The target is the TNase-like domain of the probable endonuclease LCL3 from Clavispora lusitaniae.

Target sequence: RKLYGKVTRVGDGDNFRFFHTPGGVLLGWGWLRKIPDTRSGLKDQTLMVRLCGVDAPERSHFGKPAQPFSEEALQWLQSYVGGRSVTITPYSIDQYKRVVARAQVWRWTGKRDVSAEMLRNGLGVVYEANSGAEFGENEGWYRRLEEKAKRRRRGMWSL

Starting minibinder sequence: QLPPGETFQELLWRYIQATLNAQKRKQAKKEAGGDDDEPVEAYFTEEERQISRDVMAEAARQRQQ

Predicted starting complex, target first:
Amino acid sequence: RKLYGKVTRVGDGDNFRFFHTPGGVLLGWGWLRKIPDTRSGLKDQTLMVRLCGVDAPERSHFGKPAQPFSEEALQWLQSYVGGRSVTITPYSIDQYKRVVARAQVWRWTGKRDVSAEMLRNGLGVVYEANSGAEFGENEGWYRRLEEKAKRRRRGMWSL
Amino acid sequence: QLPPGETFQELLWRYIQATLNAQKRKQAKKEAGGDDDEPVEAYFTEEERQISRDVMAEAARQRQQ
Repeated sequence: RKLYGKVTRVGDGDNFRFFHTPGGVLLGWGWLRKIPDTRSGLKDQTLMVRLCGVDAPERSHFGKPAQPFSEEALQWLQSYVGGRSVTITPYSIDQYKRVVARAQVWRWTGKRDVSAEMLRNGLGVVYEANSGAEFGENEGWYRRLEEKAKRRRRGMWSL
Repeated sequence: QLPPGETFQELLWRYIQATLNAQKRKQAKKEAGGDDDEPVEAYFTEEERQISRDVMAEAARQRQQ
């Protein structure tokens, strides 16, 4: 089942806040929820979405330095999906109440899988979940993209 | 109107969980050799159907505000 919505905040390289808009914009159903333009209006109205199948470099946090390319992964994801409408295909809800999902965004070049594009650019690694369901049917594809990024020394693989 | 103490975020979590449960029921029927032509919505329990209606109703109420 796919949910349509808008990315309202990108916090790091593998997750974002998602404001669900039932009915989709193209079918006229995107009117069912007015998207707030303030943080107070967004309180308790968004979901935290964790990108399936990919693990981005960790940003700095208390007592630990940032991994290489962590800021690049964040900035790339912000540029690629920030403020845009996306669809998510939920696979699970994790222990941190994040929706682990495939995210797809409409780009000039067509509909794009966000996890796949991170892997293609060397901004993350394939992440094996406890269950293969969190790849959907894309595990082989994601692993091939990661392998190609390694061979081409893209992003973090250039080090 | 949402139940006391429940946010739309919480309602959406319940809806996503209901959808995932229904997908598991559909998959289990397929693996048992049954017909799986039915959409995932056919595998909701009555309580889960109410969650779906609540999502749509709350979205409609928010649009009017």

All structures and binding outcomes described here are computed predictions, not measurements.

## Trial 1: W13D/T19D/Q23H

The first trial looks at W13D/T19D/Q23H in the binder's first helix, and the prediction is far weaker binding than for the starting design. Originally, binder Trp13 rests against target Leu47 and Lys97 and hydrogen-bonds to the Lys97 backbone. Binder Thr19 meets target Arg1, while binder Gln23 has no steady partner.

The mutant cannot be placed reliably on the target. Putting a charged aspartate where a large ring covered nonpolar surface is a plausible cause, but the three effects cannot be separated. The starting design remains the reference, the best design so far on which each trial builds.

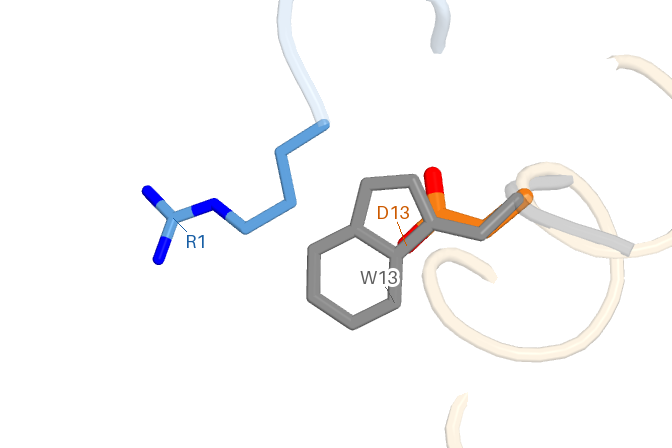
W13D is shown with target Arg1 and the old binder laid onto the new pose, with the old side chain in gray, the new one in orange and target residues in blue. Here and below, any dashes link polar atoms that lie close in one sampled model; the description keeps to bonds found in a majority of the models.

## Trial 2: A59P

According to the structural model, A59P decreases binding to the target. Ala59, in the binder's second helix, nestles against target Pro22, Leu32 and Arg33. Proline lacks the backbone hydrogen that helical bonding needs, so it may distort this stretch, although the modelled complex is too uncertain to show this. Ala59 stays.

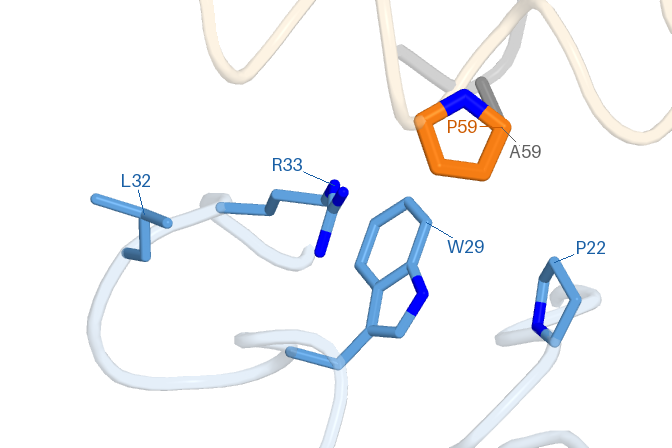
A59P is shown with target Pro22, Trp29, Leu32 and Arg33.

## Trial 3: R63W

With R63W in place, the binder is expected to bind the target worse. Arg63, near the end of the binder's second helix, lies against target Trp31 and Leu32. Tryptophan might seem suited to such nonpolar neighbors, yet no dependable arrangement emerges for the mutant. Perhaps a rigid ring cannot fit where arginine's flexible chain does. The mutation is dropped.

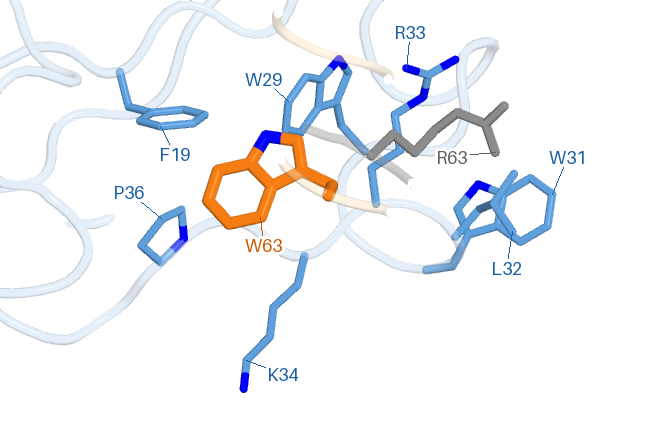
R63W is shown with target residues including Trp29, Trp31, Leu32 and Arg33.

## Trial 4: L12I

What L12I does to predicted binding, relative to the reference, is reduce it. Binder Leu12 reaches from the first helix to target His20 and Leu47, whereas the isoleucine version has no trustworthy placement. The two side chains are the same size, but isoleucine branches closer to the backbone and favors helices less, so shape probably matters here as well as hydrophobicity. Leu12 is retained.

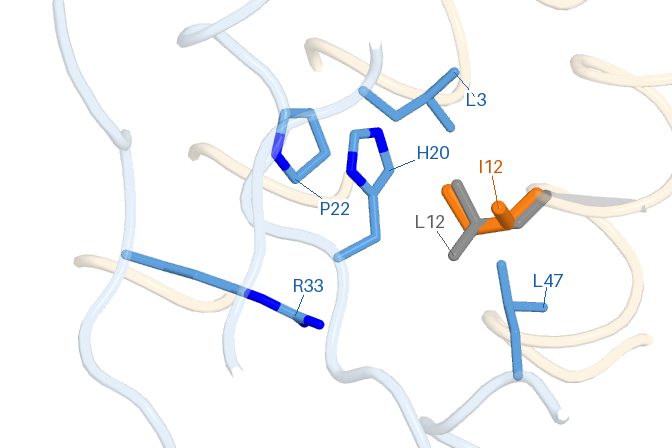
L12I is shown with target Leu3, His20, Pro22, Arg33 and Leu47.

## Trial 5: A60W

In the prediction, A60W renders the binder stickier toward the target. Ala60, in the binder's second helix, only grazes target Leu32. Tryptophan reaches farther and settles against both Trp31 and Leu32 of the target, and covering more of that nonpolar patch likely explains the gain. The A60W design becomes the reference.

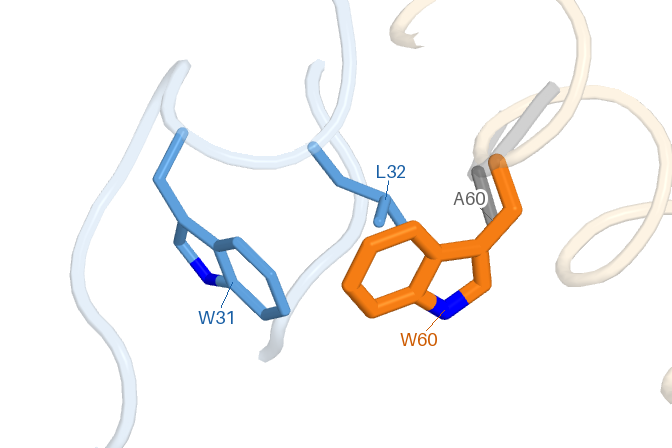
A60W is shown with target Trp31 and Leu32.

## Trial 6: L20F

The binder with L20F is predicted to be comparable to the reference. Leu20, in its first helix, contacts target Tyr91 and Ser92, and phenylalanine extends this to target Pro90. Elsewhere, binder Phe8 picks up target His20, but binder Trp13 loses target Leu47 and binder Thr19 loses target Arg1. Gains and losses may cancel, and the reference keeps Leu20.

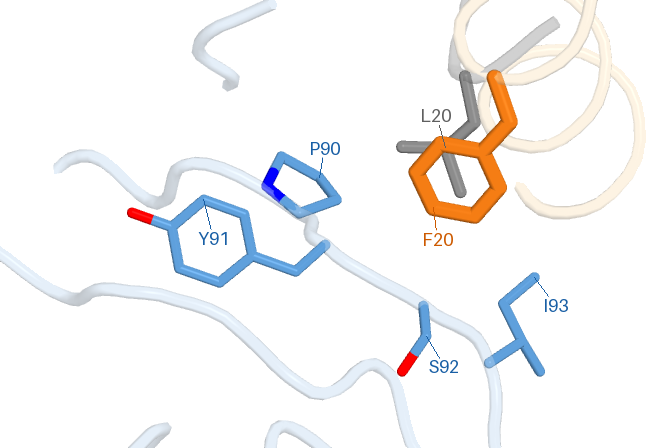
L20F is shown with target Pro90, Tyr91, Ser92 and Ile93.

## Trial 7: Q9N/I16V/Q17I

Next comes Q9N/I16V/Q17I, all in the first helix, and the prediction is slightly reduced binding. Like Gln9, binder Asn9 touches target Asp44 and hydrogen-bonds to the backbone of target Thr46, but the backbone-to-backbone bond with Asp44 is gone. Binder Val16 keeps target Ile93 and Val99 while giving up Leu3 and Pro90. Binder position 17 only brushes target Ile93 either way.

The shorter side chains at 9 and 16 could account for the small loss, even with binder Trp13 gaining contacts, but neither is tested alone here. None of these mutations is kept.

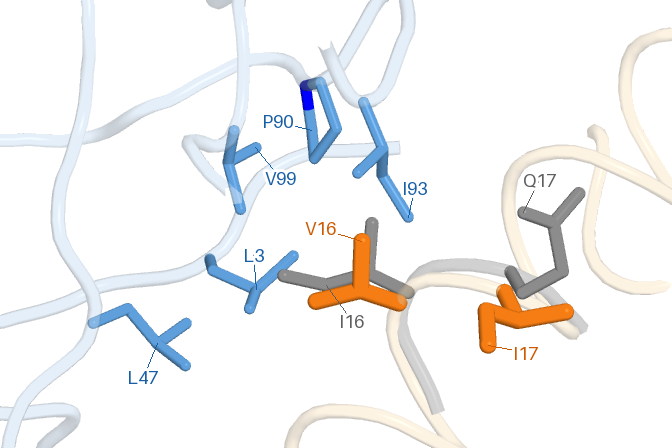
I16V and Q17I are shown with target Leu3, Leu47, Pro90, Ile93 and Val99.

## Trial 8: L20S

The model indicates that L20S decreases binding. Binder Ser20 forms a hydrogen bond to the backbone of target Tyr91, but gives up leucine's packing against Tyr91 and Ser92. An interface hydrogen bond often just replaces one to water, so it probably cannot repay the loss of a bulky nonpolar side chain. The reference is unchanged.

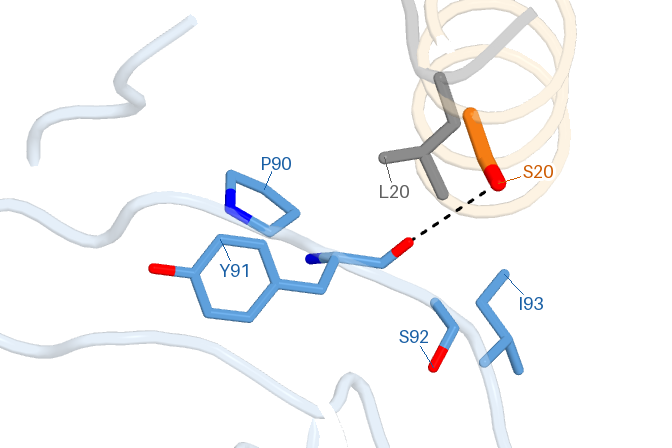
L20S is shown with target Pro90, Tyr91, Ser92 and Ile93.

## Trial 9: V40Q

With V40Q in place, the binder is expected to bind about as well as the reference. Val40, in a binder loop, leans on target Arg1. Glutamine preserves that contact and adds a hydrogen bond to the Arg1 backbone, but neighboring binder Glu41 loses its salt bridge to the same arginine. One polar interaction seems to be traded for another, and Val40 stays.

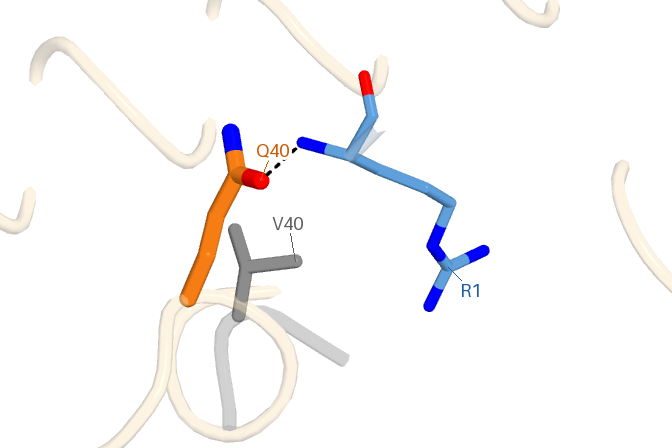
V40Q is shown with target Arg1.

## Trial 10: F8Y

The computed effect of F8Y, relative to the reference, is to improve binding. Phe8, at the start of the binder's first helix, lies against target Arg33. Tyrosine holds that contact and also packs against and hydrogen-bonds to target His20. The likely advantage is that its hydroxyl finds a polar partner while the ring goes on doing its job. The new reference carries F8Y/A60W.

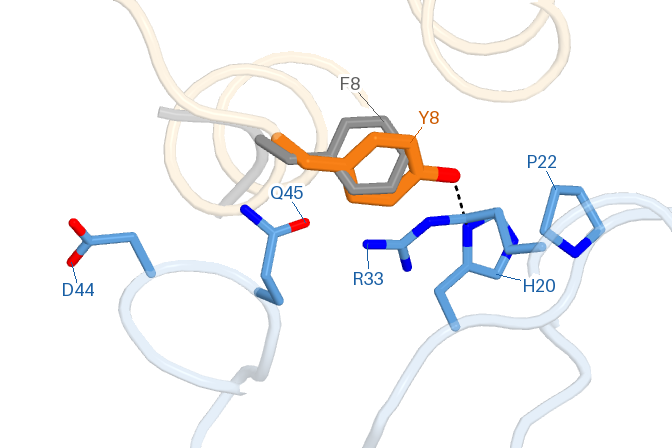
F8Y is shown with target His20, Pro22, Arg33, Asp44 and Gln45.

## Trial 11: Q62L

As modelled, Q62L makes the binder less sticky toward the target. Gln62, in the binder's second helix, hydrogen-bonds to target Arg33 and Gln45. Leucine's side chain cannot form such bonds and hardly reaches either residue. Other contacts shift in both directions, but the simplest reading is that this polar spot needs a polar partner. Gln62 is retained.

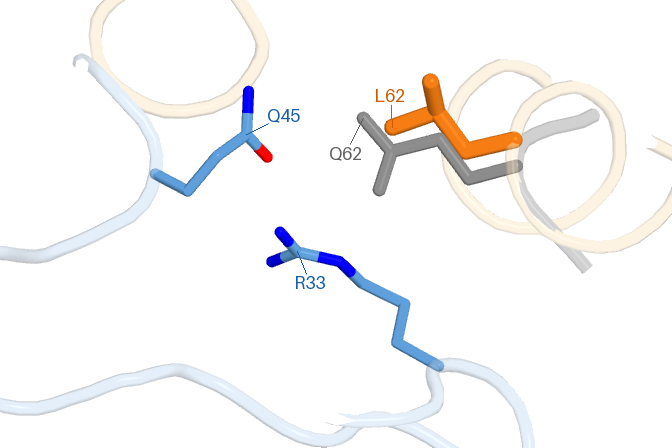
Q62L is shown with target Arg33 and Gln45.

## Trial 12: I16V

The binder with I16V alone is about level with the reference in predicted binding. Binder Val16 loses target Leu3 but still touches Pro90, Ile93 and Val99, while binder Trp13 gains target Arg98 and Val99. This nonpolar patch apparently tolerates a slightly smaller side chain. That hints that the dip in trial 7 involves the other mutations, although the reference has since changed. Ile16 stays.

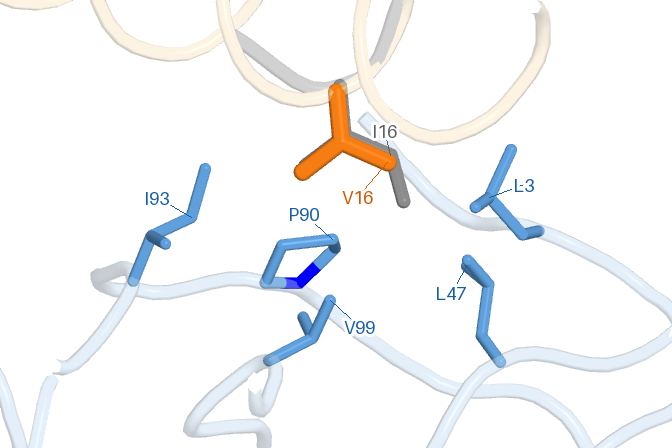
I16V is shown with target Leu3, Leu47, Pro90, Ile93 and Val99.

## Trial 13: L20F/D54N/W60A

This trial looks at L20F/D54N/W60A, and the prediction is essentially no change in binding. Binder Phe20 covers target Pro90 through Ile93, as Leu20 does in the current reference. Binder position 54, in the second helix, has no steady target contact before or after.

Returning binder Trp60 to alanine gives up target Trp31 and leaves only a glancing touch on Leu32. Trial 5 suggests this should cost something, and the contacts do not explain why the combination breaks even. The reference stands.

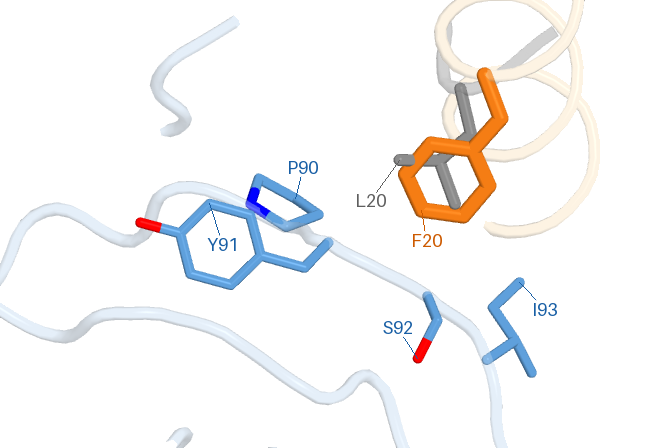
L20F is shown with target Pro90, Tyr91, Ser92 and Ile93.

## Trial 14: I16L/Q23R/R63A

According to the model, I16L/Q23R/R63A greatly decreases binding. In the reference, binder Ile16 fits among target Leu3, Pro90, Ile93 and Val99, and binder Gln23 skims target Arg1 and Pro90. Binder Arg63 lies along target Trp31 and Leu32 and hydrogen-bonds to the Trp31 backbone.

The mutant's placement is too uncertain for new contacts to be read. Altered branching at 16, a positive charge near target Arg1 and the loss of the long side chain at 63 could each contribute. All three mutations are discarded.

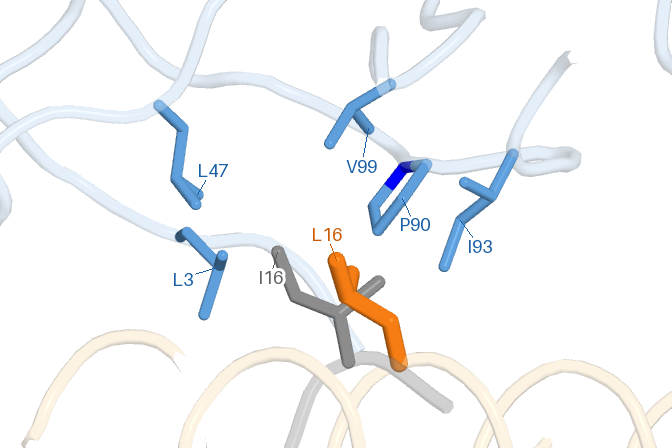
I16L is shown with target Leu3, Leu47, Pro90, Ile93 and Val99.

## Trial 15: W13L/L20F/W60A

With W13L/L20F/W60A in place, the binder is expected to bind the target better. Binder Trp13 contacts target Ile93 and Lys97 in the reference, whereas Leu13 sits against target Leu47 and Ile93. Binder Phe20 again spans target Pro90 through Ile93, and binder Ala60 only grazes target Leu32.

Because L20F/W60A brings no gain alongside D54N in trial 13, leucine's fit between two aliphatic side chains is a plausible explanation. W13L is never tested alone, however, so the gain belongs to the combination, and all three mutations are kept.

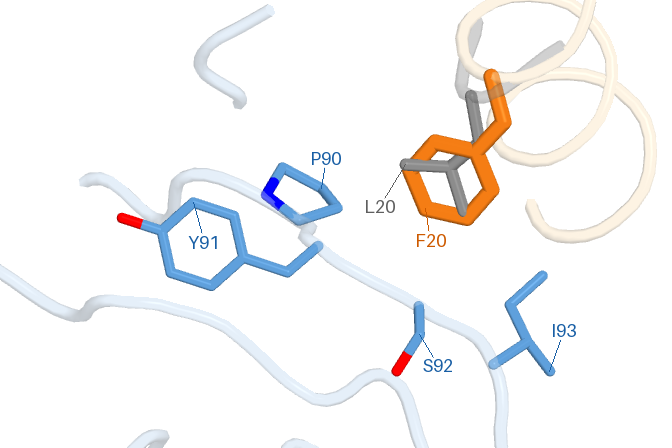
L20F is shown with target Pro90, Tyr91, Ser92 and Ile93.

## The final design and what the target favors

The best design comes from trial 15 and differs from the start by F8Y/W13L/L20F. It is predicted to bind far better than the starting design, with moderate confidence in the modelled interface.

Final sequence: QLPPGETYQELLLRYIQATFNAQKRKQAKKEAGGDDDEPVEAYFTEEERQISRDVMAEAARQRQQ

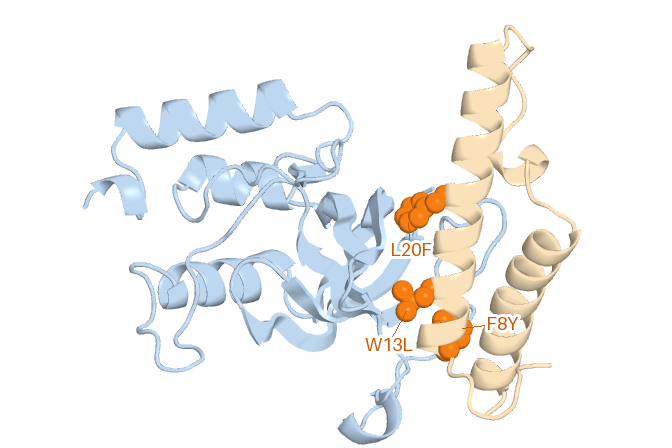
The final complex is shown with the target in pale blue, the binder in pale orange and the side chains of F8Y/W13L/L20F as orange spheres.

The predictions favor a nonpolar face on the binder's first helix. Leu12 and Leu13 meet target Leu47, isoleucine or valine at 16 meets target Ile93 and Val99, and leucine or phenylalanine at 20 covers the target strand around Tyr91. On the second helix, Met56 and a small Ala59 lie against target Pro22 and Leu32, with a long, flexible Arg63 beside target Trp31. Tryptophan at 60 helps in one background but is not essential.

Polar groups are favored where they have partners without sacrificing packing: binder Tyr8 with target His20, Gln9 with the target backbone at Asp44 and Thr46, and Gln62 with target Arg33 and Gln45. Binder Tyr15 and Glu41 also engage target Arg1, though neither is varied.

The predictions argue against isoleucine at 12, serine at 20, proline at 59, leucine at 62 and tryptophan at 63. The largest predicted losses come from combinations that put aspartates on the first helix's contact face or alter Ile16, Gln23 and Arg63 together.